Substitutions in a minibinder against a flavin reductase like domain-containing protein

Target, a flavin reductase like domain-containing protein: MNTREWSTVTDTAAQTETTDRFKNAFRLHPAGVALVSGVAPDGPVGLTLSSVASVSAEPPVLSFSVTRATGSAGGILSAPSFVVHFLTSGQREVAEAFARTGAPRFTDEQGWETLPTGEPYLPSAAVALRCVAREVHPVGPSNLILADVLEVLPGADGAAPLLYQDRRFLSWDSVVEL

Starting design, a helical minibinder of 74 residues: MAEYQKKYRERLREIFNRIGEARLTDREEWRRLVDEWLKVTAEYLAELAKHGLPPAYGYGEAAAKRMDGKAYYQ

Predicted complex (target, then binder):
């Protein structure tokens, strides 16, 4: 039985094309911008994400994925508790800082506080969700994290969401109510 | 840094490393270590509060530097 060699040759070419189409398809899909923050032994870690999703209301569970297991992503993957922030349209700069290697993070100017439970918290976000890791599932270079939501923390009233589409940050002001 | 802070930080680092090891290989052990981290963290934060210290003091030198108002860089 030699299905392995057949599959390897055929699947590699088809998989490369499918991967490119997959990436392009997801550029079309608009998403809210989130910022996940936690504590690792060497200090606070954080990462800008557009993959946060509601999984269940009862129990309250959300999911997100991170790619790679080093740097900020590695820190978030190993942090047992963290805060997921839904960012506002006025928070593009902090979103970029936590998406870009080498930018200053957790500065006083960004407005970070520390929760009584130790997590970095950004009270200026639209809302913040204090989470505990429930499950971690590897998929290739990525990891899917499921998290129990323990608290919903107050945020900025009436703030418009920060959006992401086609590799660009967008403001709510670009959206027409139908 | 006080002796109790060094002991807690060493203990938390050990648990954190074991979480990373178990994450892909042993789901039950990973779950247990996550719970242990949360318990030990709560104990440490309570101890910091007894000494009048903010919770950020519990997680490493970057947390301590943040008390000085300085930026943390990665």
């Amino acid at each position: 039985m030699n299905t392995r060699e057949w599959s390897t040759v055929t699947d590699t070419a088809a998989q490369t094309e499918t991967t490119d189409r997959f990436k392009n398809a997801f550029r079309l899909h608009p998403a809210g911008v989130a910022l996940v923050s936690g504590v690792a032994p060497d200090g606070p870690v954080g990462l800008t994400l557009s993959s946060v999703a509601s999984v269940s209301a009862e129990p309250p569970v959300l999911s997100f994925s991170v790619t790679r297991a080093t740097g900020s992503a590695g820190g978030i993957l190993s942090a047992p508790s963290f805060v997921v922030h839904f960012l506002t349209s006025g928070q593009r700069e902090v979103a970029e800082a936590f998406a870009r290697t080498g930018a200053p993070r957790f500065t006083d100017e960004q407005g970070w506080e520390t929760l009584p439970t130790g997590e970095p918290y950004l009270p200026s976000a639209a809302v913040a969700l204090r989470c505990v890791a429930r499950e971690v599932h590897p998929v290739g270079p990525s990891n899917l994290i499921l998290a129990d939501v323990l608290e919903v923390l107050p945020g900025a009233d009436g703030a418009a969401p920060l959006l992401y589409q086609d590799r660009r940050f967008l403001s709510w002001d670009s959206v027409v109510e139908l | 840094m006080a002796e109790y802070q060094k002991k807690y930080r060493e203990r938390l680092r050990e648990i954190f490393n074991r979480i990373g090891e178990a994450r892909l290989t042993d789901r039950e052990e990973w779950r247990r270590l996550v719970d242990e981290w949360l318990k030990v963290t709560a104990e440490y934060l309570a101890e910091l509060a007894k000494h009048g210290l903010p919770p950020a003091y519990g997680y490493g030198e970057a947390a301590a530097k943040r008390m000085d108002g300085k930026a943390y860089y990665q």

The site spans target loops around Pro41, Pro80 and Thr117 and a strand that includes Val132 to His137. From the binder's first helix, Phe16 rests against target Ala40, Pro41 and Ser78, and Arg13 forms a salt bridge with target Asp42. The second helix lays Trp30 along the strand and gathers Val34, Trp37 and Leu38 around target Pro80. All structures and outcomes here are computed, and none rests on a binding measurement. Every substitution is in the binder, and each round is compared with the current lead, initially the starting design.

Round 1 tests L45V, which is predicted to diminish binding. Binder Leu45, in the second helix, lies against target Thr117, whereas the valine variant cannot be placed reliably on the target. The shorter side chain may fail to reach this loop. The starting design remains the current lead.

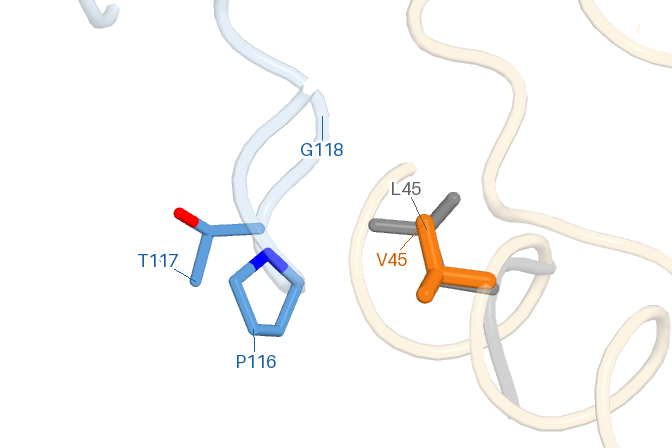
L45V overlaid on the earlier pose, with the old side chain in gray, the new one in orange, and target Pro116, Thr117 and Gly118 in blue. The close-ups each come from a single predicted structure, whose polar contacts are dashed; only those that persist from model to model count as bonds in the text.

In round 2, V34W+A63F is predicted to be severely damaging and is dropped. Binder Val34 touches target Pro80, while Ala63, in the binder's fourth helix, has no stable contact. The variant has no well-defined binding mode. Tryptophan may crowd the proline, but its effect cannot be separated from that of A63F.

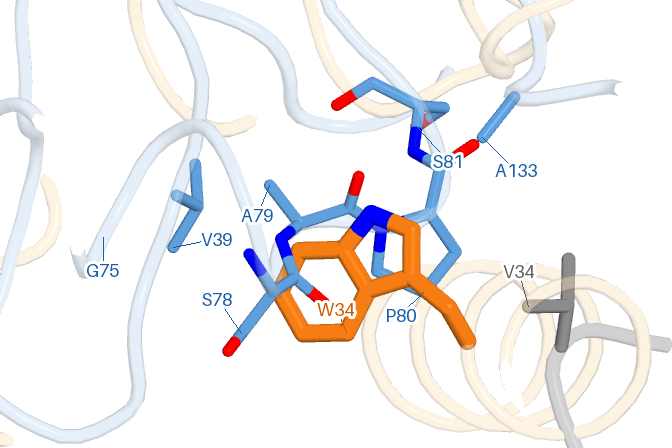
V34W overlaid on the earlier pose, near target Ser78, Ala79, Pro80 and Ala133.

Round 3 introduces W37Y, which is predicted to boost binding greatly. Tyrosine meets target Pro80 just as tryptophan does, and the binder shifts on the target. Aromatic faces pair well with proline rings, and the smaller ring may let the second helix seat better, although the shared contact does not itself explain the gain. This variant becomes the current lead.

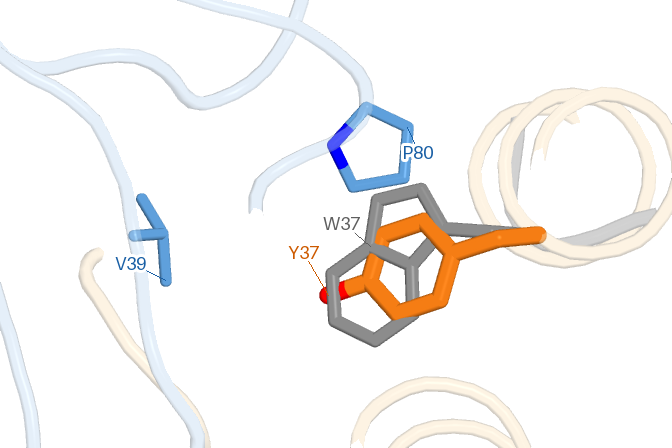
W37Y beside target Val39 and Pro80.

With Y37I in round 4, the modelled interface deteriorates sharply. The aromatic ring that faces target Pro80 is gone, and no convincing complex emerges. Isoleucine is hydrophobic but branches next to the backbone, and probably cannot supply the same flat surface or reach. Binder Tyr37 is kept.

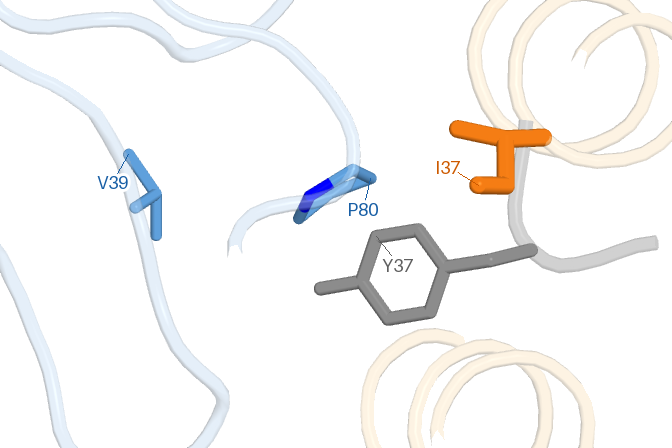
Y37I with target Val39 and Pro80.

Round 5 combines L24F+Y57F and leaves predicted binding about the same. Binder position 24, in the first helix, touches target Pro138 with either side chain, and Phe57, in the third helix, gains a contact with target Val39. As the pose shifts, binder Arg23 trades its hydrogen bond to target Asn143 for one to Ser78. The rearrangement brings no net advantage, and the current lead stands.

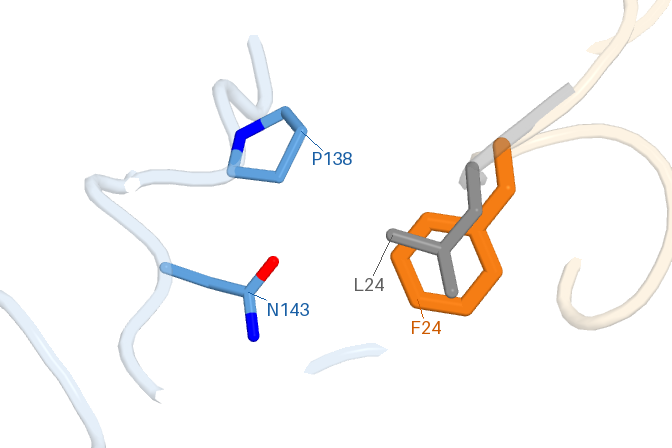
L24F near target Pro138 and Asn143.

In round 6, F16Y+Y37L is predicted to be damaging and is not retained. Binder Tyr16 keeps the contacts of phenylalanine with target Ala40, Pro41, Gly75 and Ser78 but loses Ala79, while binder Leu37 still reaches target Pro80. The binder moves, drawing its Ile19 away from that proline. New contacts elsewhere, including a hydrogen bond from binder Arg9 to the backbone of target Pro41, do not compensate. Poorer packing around target Pro80 is a plausible cause, though either substitution could be responsible.

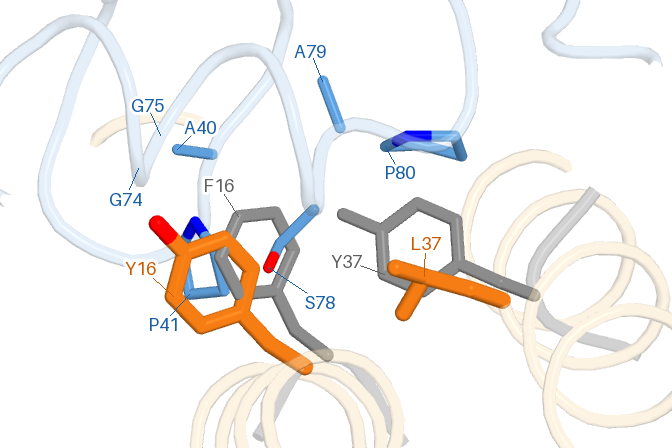
F16Y+Y37L among target Ala40, Pro41, Gly75, Ser78, Ala79 and Pro80.

Round 7 tests Y57F+K70F, which is predicted to be tolerated without benefit. Neither original residue has a lasting partner on the target. In a shifted pose, binder Phe57 meets target Val39 and Gly118, and Phe70, in the binder's terminal loop, meets target Thr48, Leu49, Ser50 and Tyr164. Added contacts evidently need not improve a design, and neither substitution is carried forward.

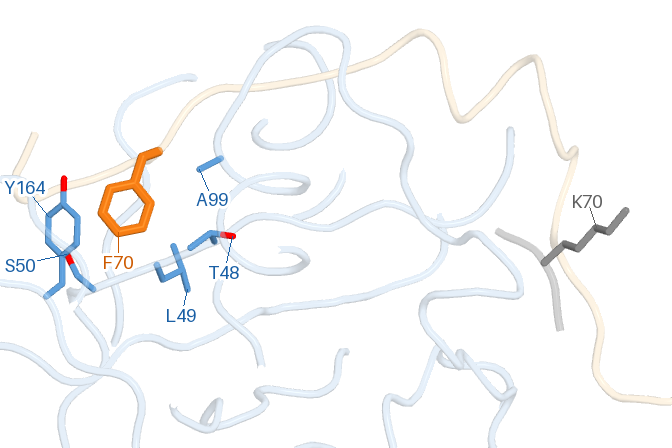
K70F near target Thr48, Leu49, Ser50 and Tyr164, with the old binder overlaid on the new pose.

F16V+Y73Q, in round 8, is predicted to diminish binding greatly and is set aside. In the current lead, binder Phe16 spans the target segments around Pro41 and Ser78, and binder Tyr73 lies against target Arg105. With both rings replaced, the binder's placement becomes uncertain. This round cannot tell which loss matters more.

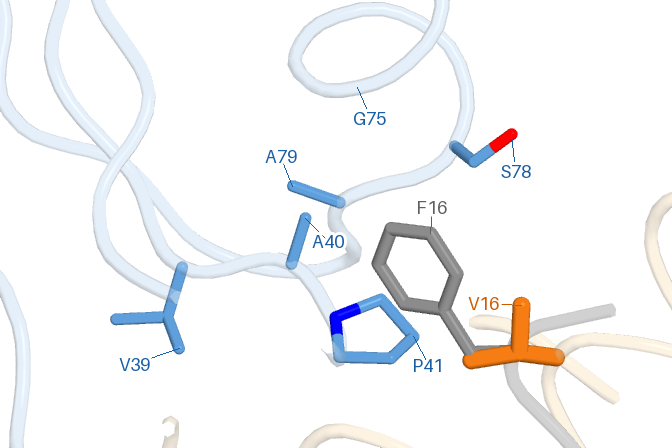
F16V overlaid on the earlier pose, near target Ala40, Pro41, Gly75 and Ser78.

Round 9 pairs F16I+Y59W, and the modelled interface deteriorates severely. The substitutions remove the ring of binder Phe16 and enlarge that of Tyr59, which touches target Val39 from the third helix. No dependable pose results, so lost packing and new crowding both remain possible explanations. The current lead is unchanged.

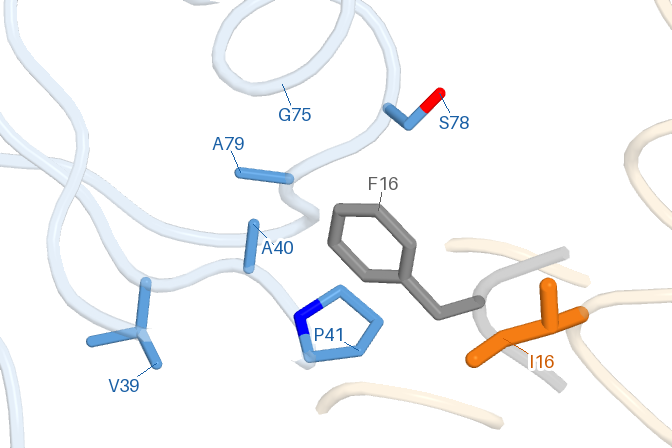
F16I overlaid on the earlier pose, beside target Ala40, Pro41, Ser78 and Ala79.

In round 10, L45E+K70Y is predicted to be highly damaging and is discarded. Binder Leu45 contacts target Thr117 and binder Lys70 has no regular partner, while the variant's contacts cannot be assigned reliably. Placing a charge where leucine packs is probably costly, although K70Y may contribute.

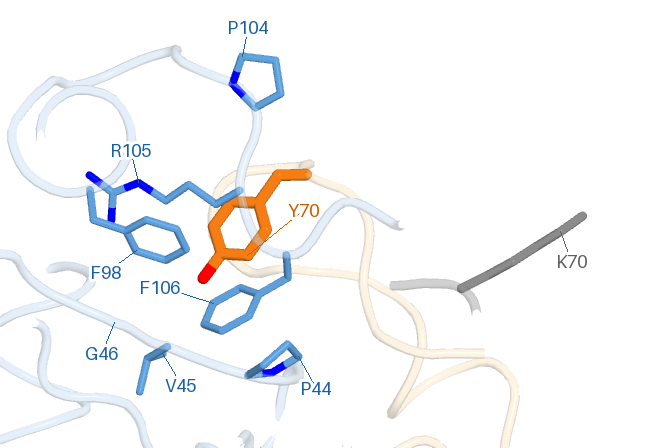
K70Y overlaid on the earlier pose, near target Pro44, Phe98, Arg105 and Phe106.

Round 11 tests L45I+D68G, which is predicted to be advantageous. Binder Ile45 keeps the contact with target Thr117 in a shifted pose, and loop position 68 has no persistent contact before or after. Isoleucine retains the bulk that valine lacks and glycine may loosen the loop, but the contacts do not show where the gain arises. Both substitutions join W37Y in the current lead.

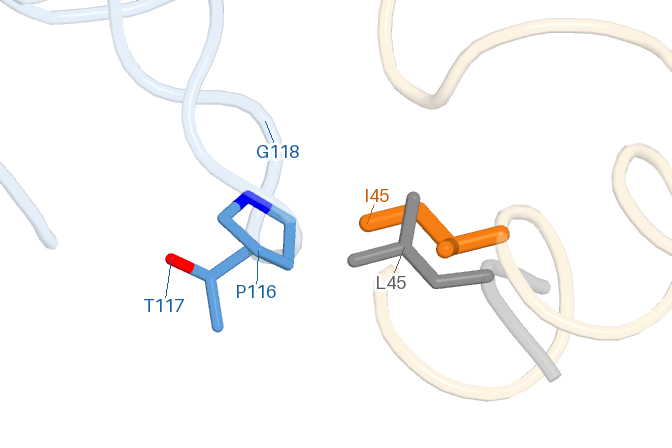
L45I beside target Pro116, Thr117 and Gly118.

Round 12 applies F16V alone, and it is predicted to be tolerated. Valine keeps only target Pro41, giving up Ala40, Gly75 and Ser78. Gains elsewhere, such as binder Leu12 against target Pro41, may offset this. The contrast with round 8 casts suspicion on Y73Q, though the current lead has changed in between. Binder Phe16 stays.

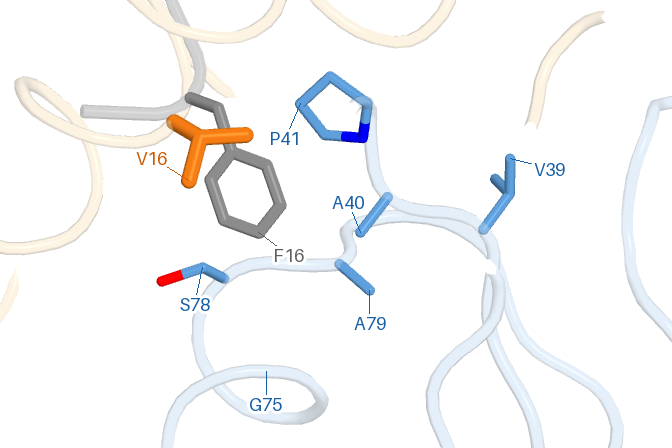
F16V with target Ala40, Pro41, Gly75 and Ser78.

Y37V, in round 13, is predicted to diminish binding drastically and is rejected. Without tyrosine against target Pro80, the binder again finds no settled position. The result matches that for isoleucine, suggesting that short, beta-branched side chains suit this position poorly.

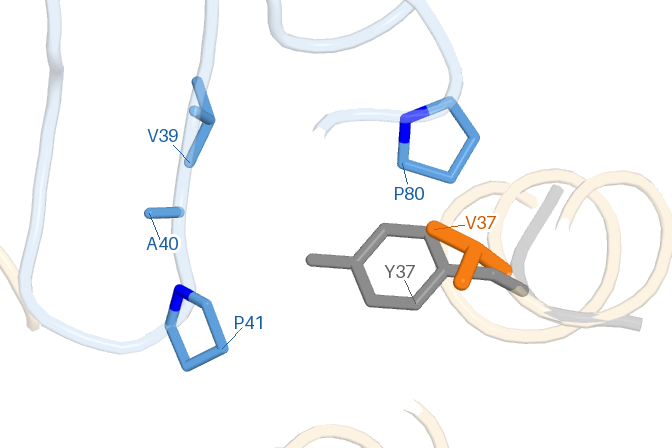
Y37V overlaid on the earlier pose, near target Val39, Pro41 and Pro80.

In round 14, M67T+Y72E is predicted to be roughly neutral. The pose shifts, but neither binder position engages the target consistently before or after, which may explain why even a new charge is accommodated. The pair is not adopted.

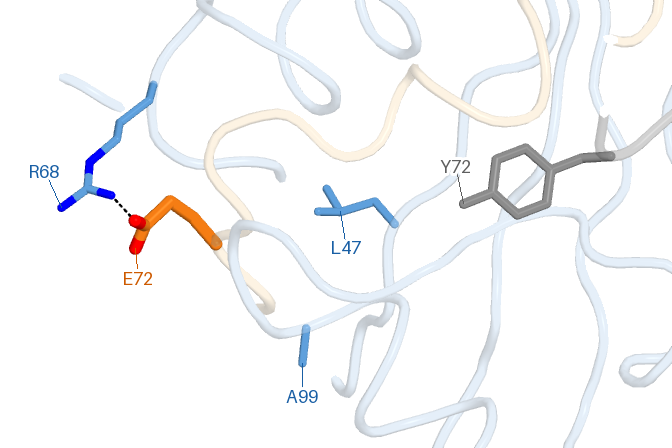
Y72E near target Leu47, Arg68 and Ala99, with the old binder overlaid on the new pose.

Round 15 tests Y4F, with no appreciable change in predicted binding. Neither ring makes a lasting target contact from this position early in the first helix, so the hydroxyl appears dispensable. The current lead is retained.

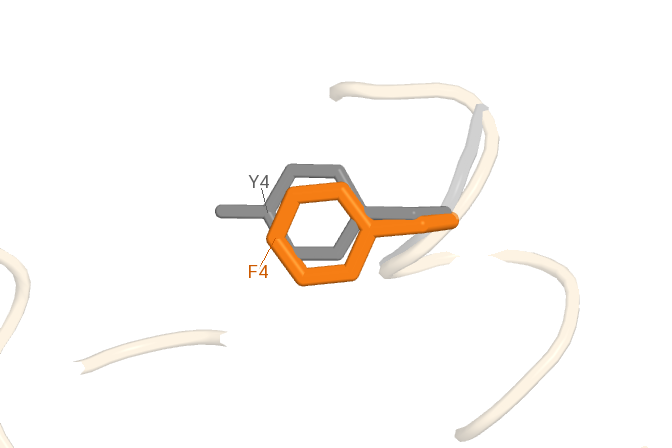
Y4F, with no target residue close enough to be drawn.

With R13M+G58L in round 16, the modelled interface improves. Binder Met13 gives up the salt bridge to target Asp42 and instead lies against both Pro41 and Asp42. In the third helix, Leu58 reaches target Gly118, where glycine makes no regular contact. Nonpolar packing may be worth more here than the charge pair, and leucine may also steady the helix, but neither substitution is tested alone. Both enter the current lead.

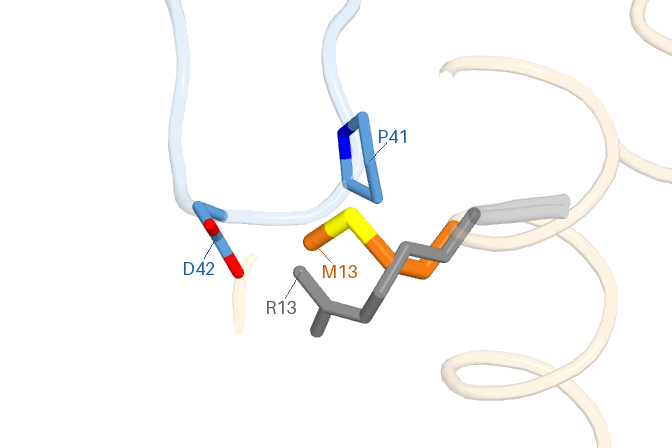
R13M beside target Pro41 and Asp42.

Round 17 introduces L58D+Y72W, which is predicted to be strongly damaging. Aspartate loses the contact of binder Leu58 with target Gly118. In the current lead, binder Tyr72 now touches target Leu115 and Tyr121 and shares a backbone hydrogen bond with Thr114, and tryptophan keeps none of this. The pose shifts, separating binder Tyr37 and Tyr59 from target Val39. The new charge, the larger ring or both may displace this end of the binder, and the pair is dropped.

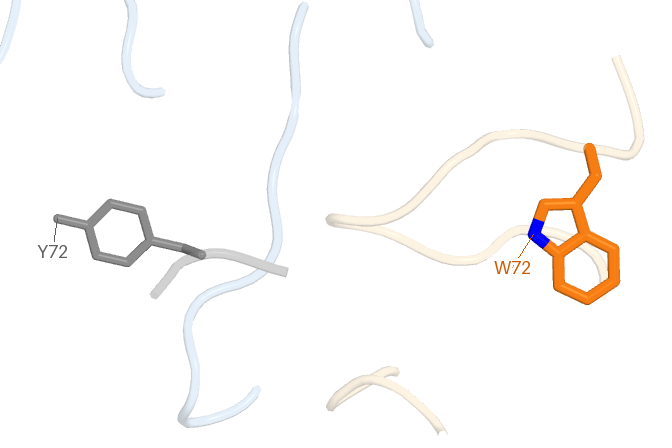
Y72W, with the old binder overlaid on the new pose and no target residue close enough to be drawn.

In round 18, R9E+L24I is predicted to be tolerated, without gain, and is not kept. Binder Arg9 only grazes target Pro41 and Asp42, and binder Leu24 touches target Pro138. Neither replacement maintains these contacts, which suggests that they are peripheral.

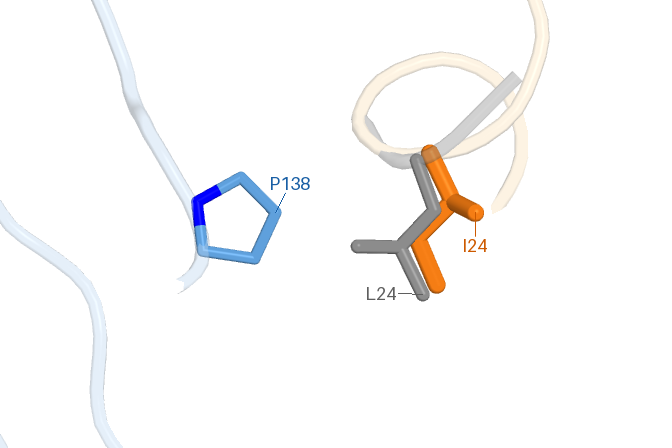
L24I near target Pro138.

The best design overall carries R13M+W37Y+L45I+G58L+D68G. Its interface is modelled with confidence, and it is predicted to bind far better than the starting design.

Final sequence: MAEYQKKYRERLMEIFNRIGEARLTDREEWRRLVDEYLKVTAEYIAELAKHGLPPAYLYGEAAAKRMGGKAYYQ

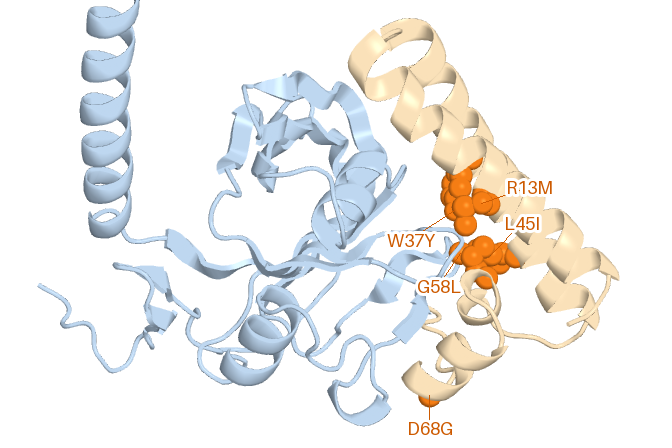
The whole final complex, with the target in pale blue, the binder in pale orange, and side chains that differ from the start as orange spheres.

For this target, the predictions favor a binder that covers the proline-bearing loops with well-fitted aromatic and aliphatic side chains. The clearest preference is for tyrosine at binder position 37, which in the final complex touches target Val39, Pro41 and Pro80, with binder Val34 and Leu38 also on Pro80. Position 45 favors a nonpolar residue as large as leucine or isoleucine against target Thr117. Binder Met13 and Leu58 are favored as a pair, while Phe16 packs broadly but can yield to valine in at least one background. Binder Arg23, Arg27 and Arg31 form hydrogen bonds to the target strands and Trp30 packs beside them, although none of these is varied.

The predictions argue against isoleucine or valine at binder position 37 and valine at 45. Less certainly, since each comes with a second substitution, they disfavor acidic residues at 45 and 58, tryptophan at 34, 59 and 72, and glutamine at 73. The substitutions tried at positions 4, 9, 24 and 57 offer little predicted benefit, even where they add contacts.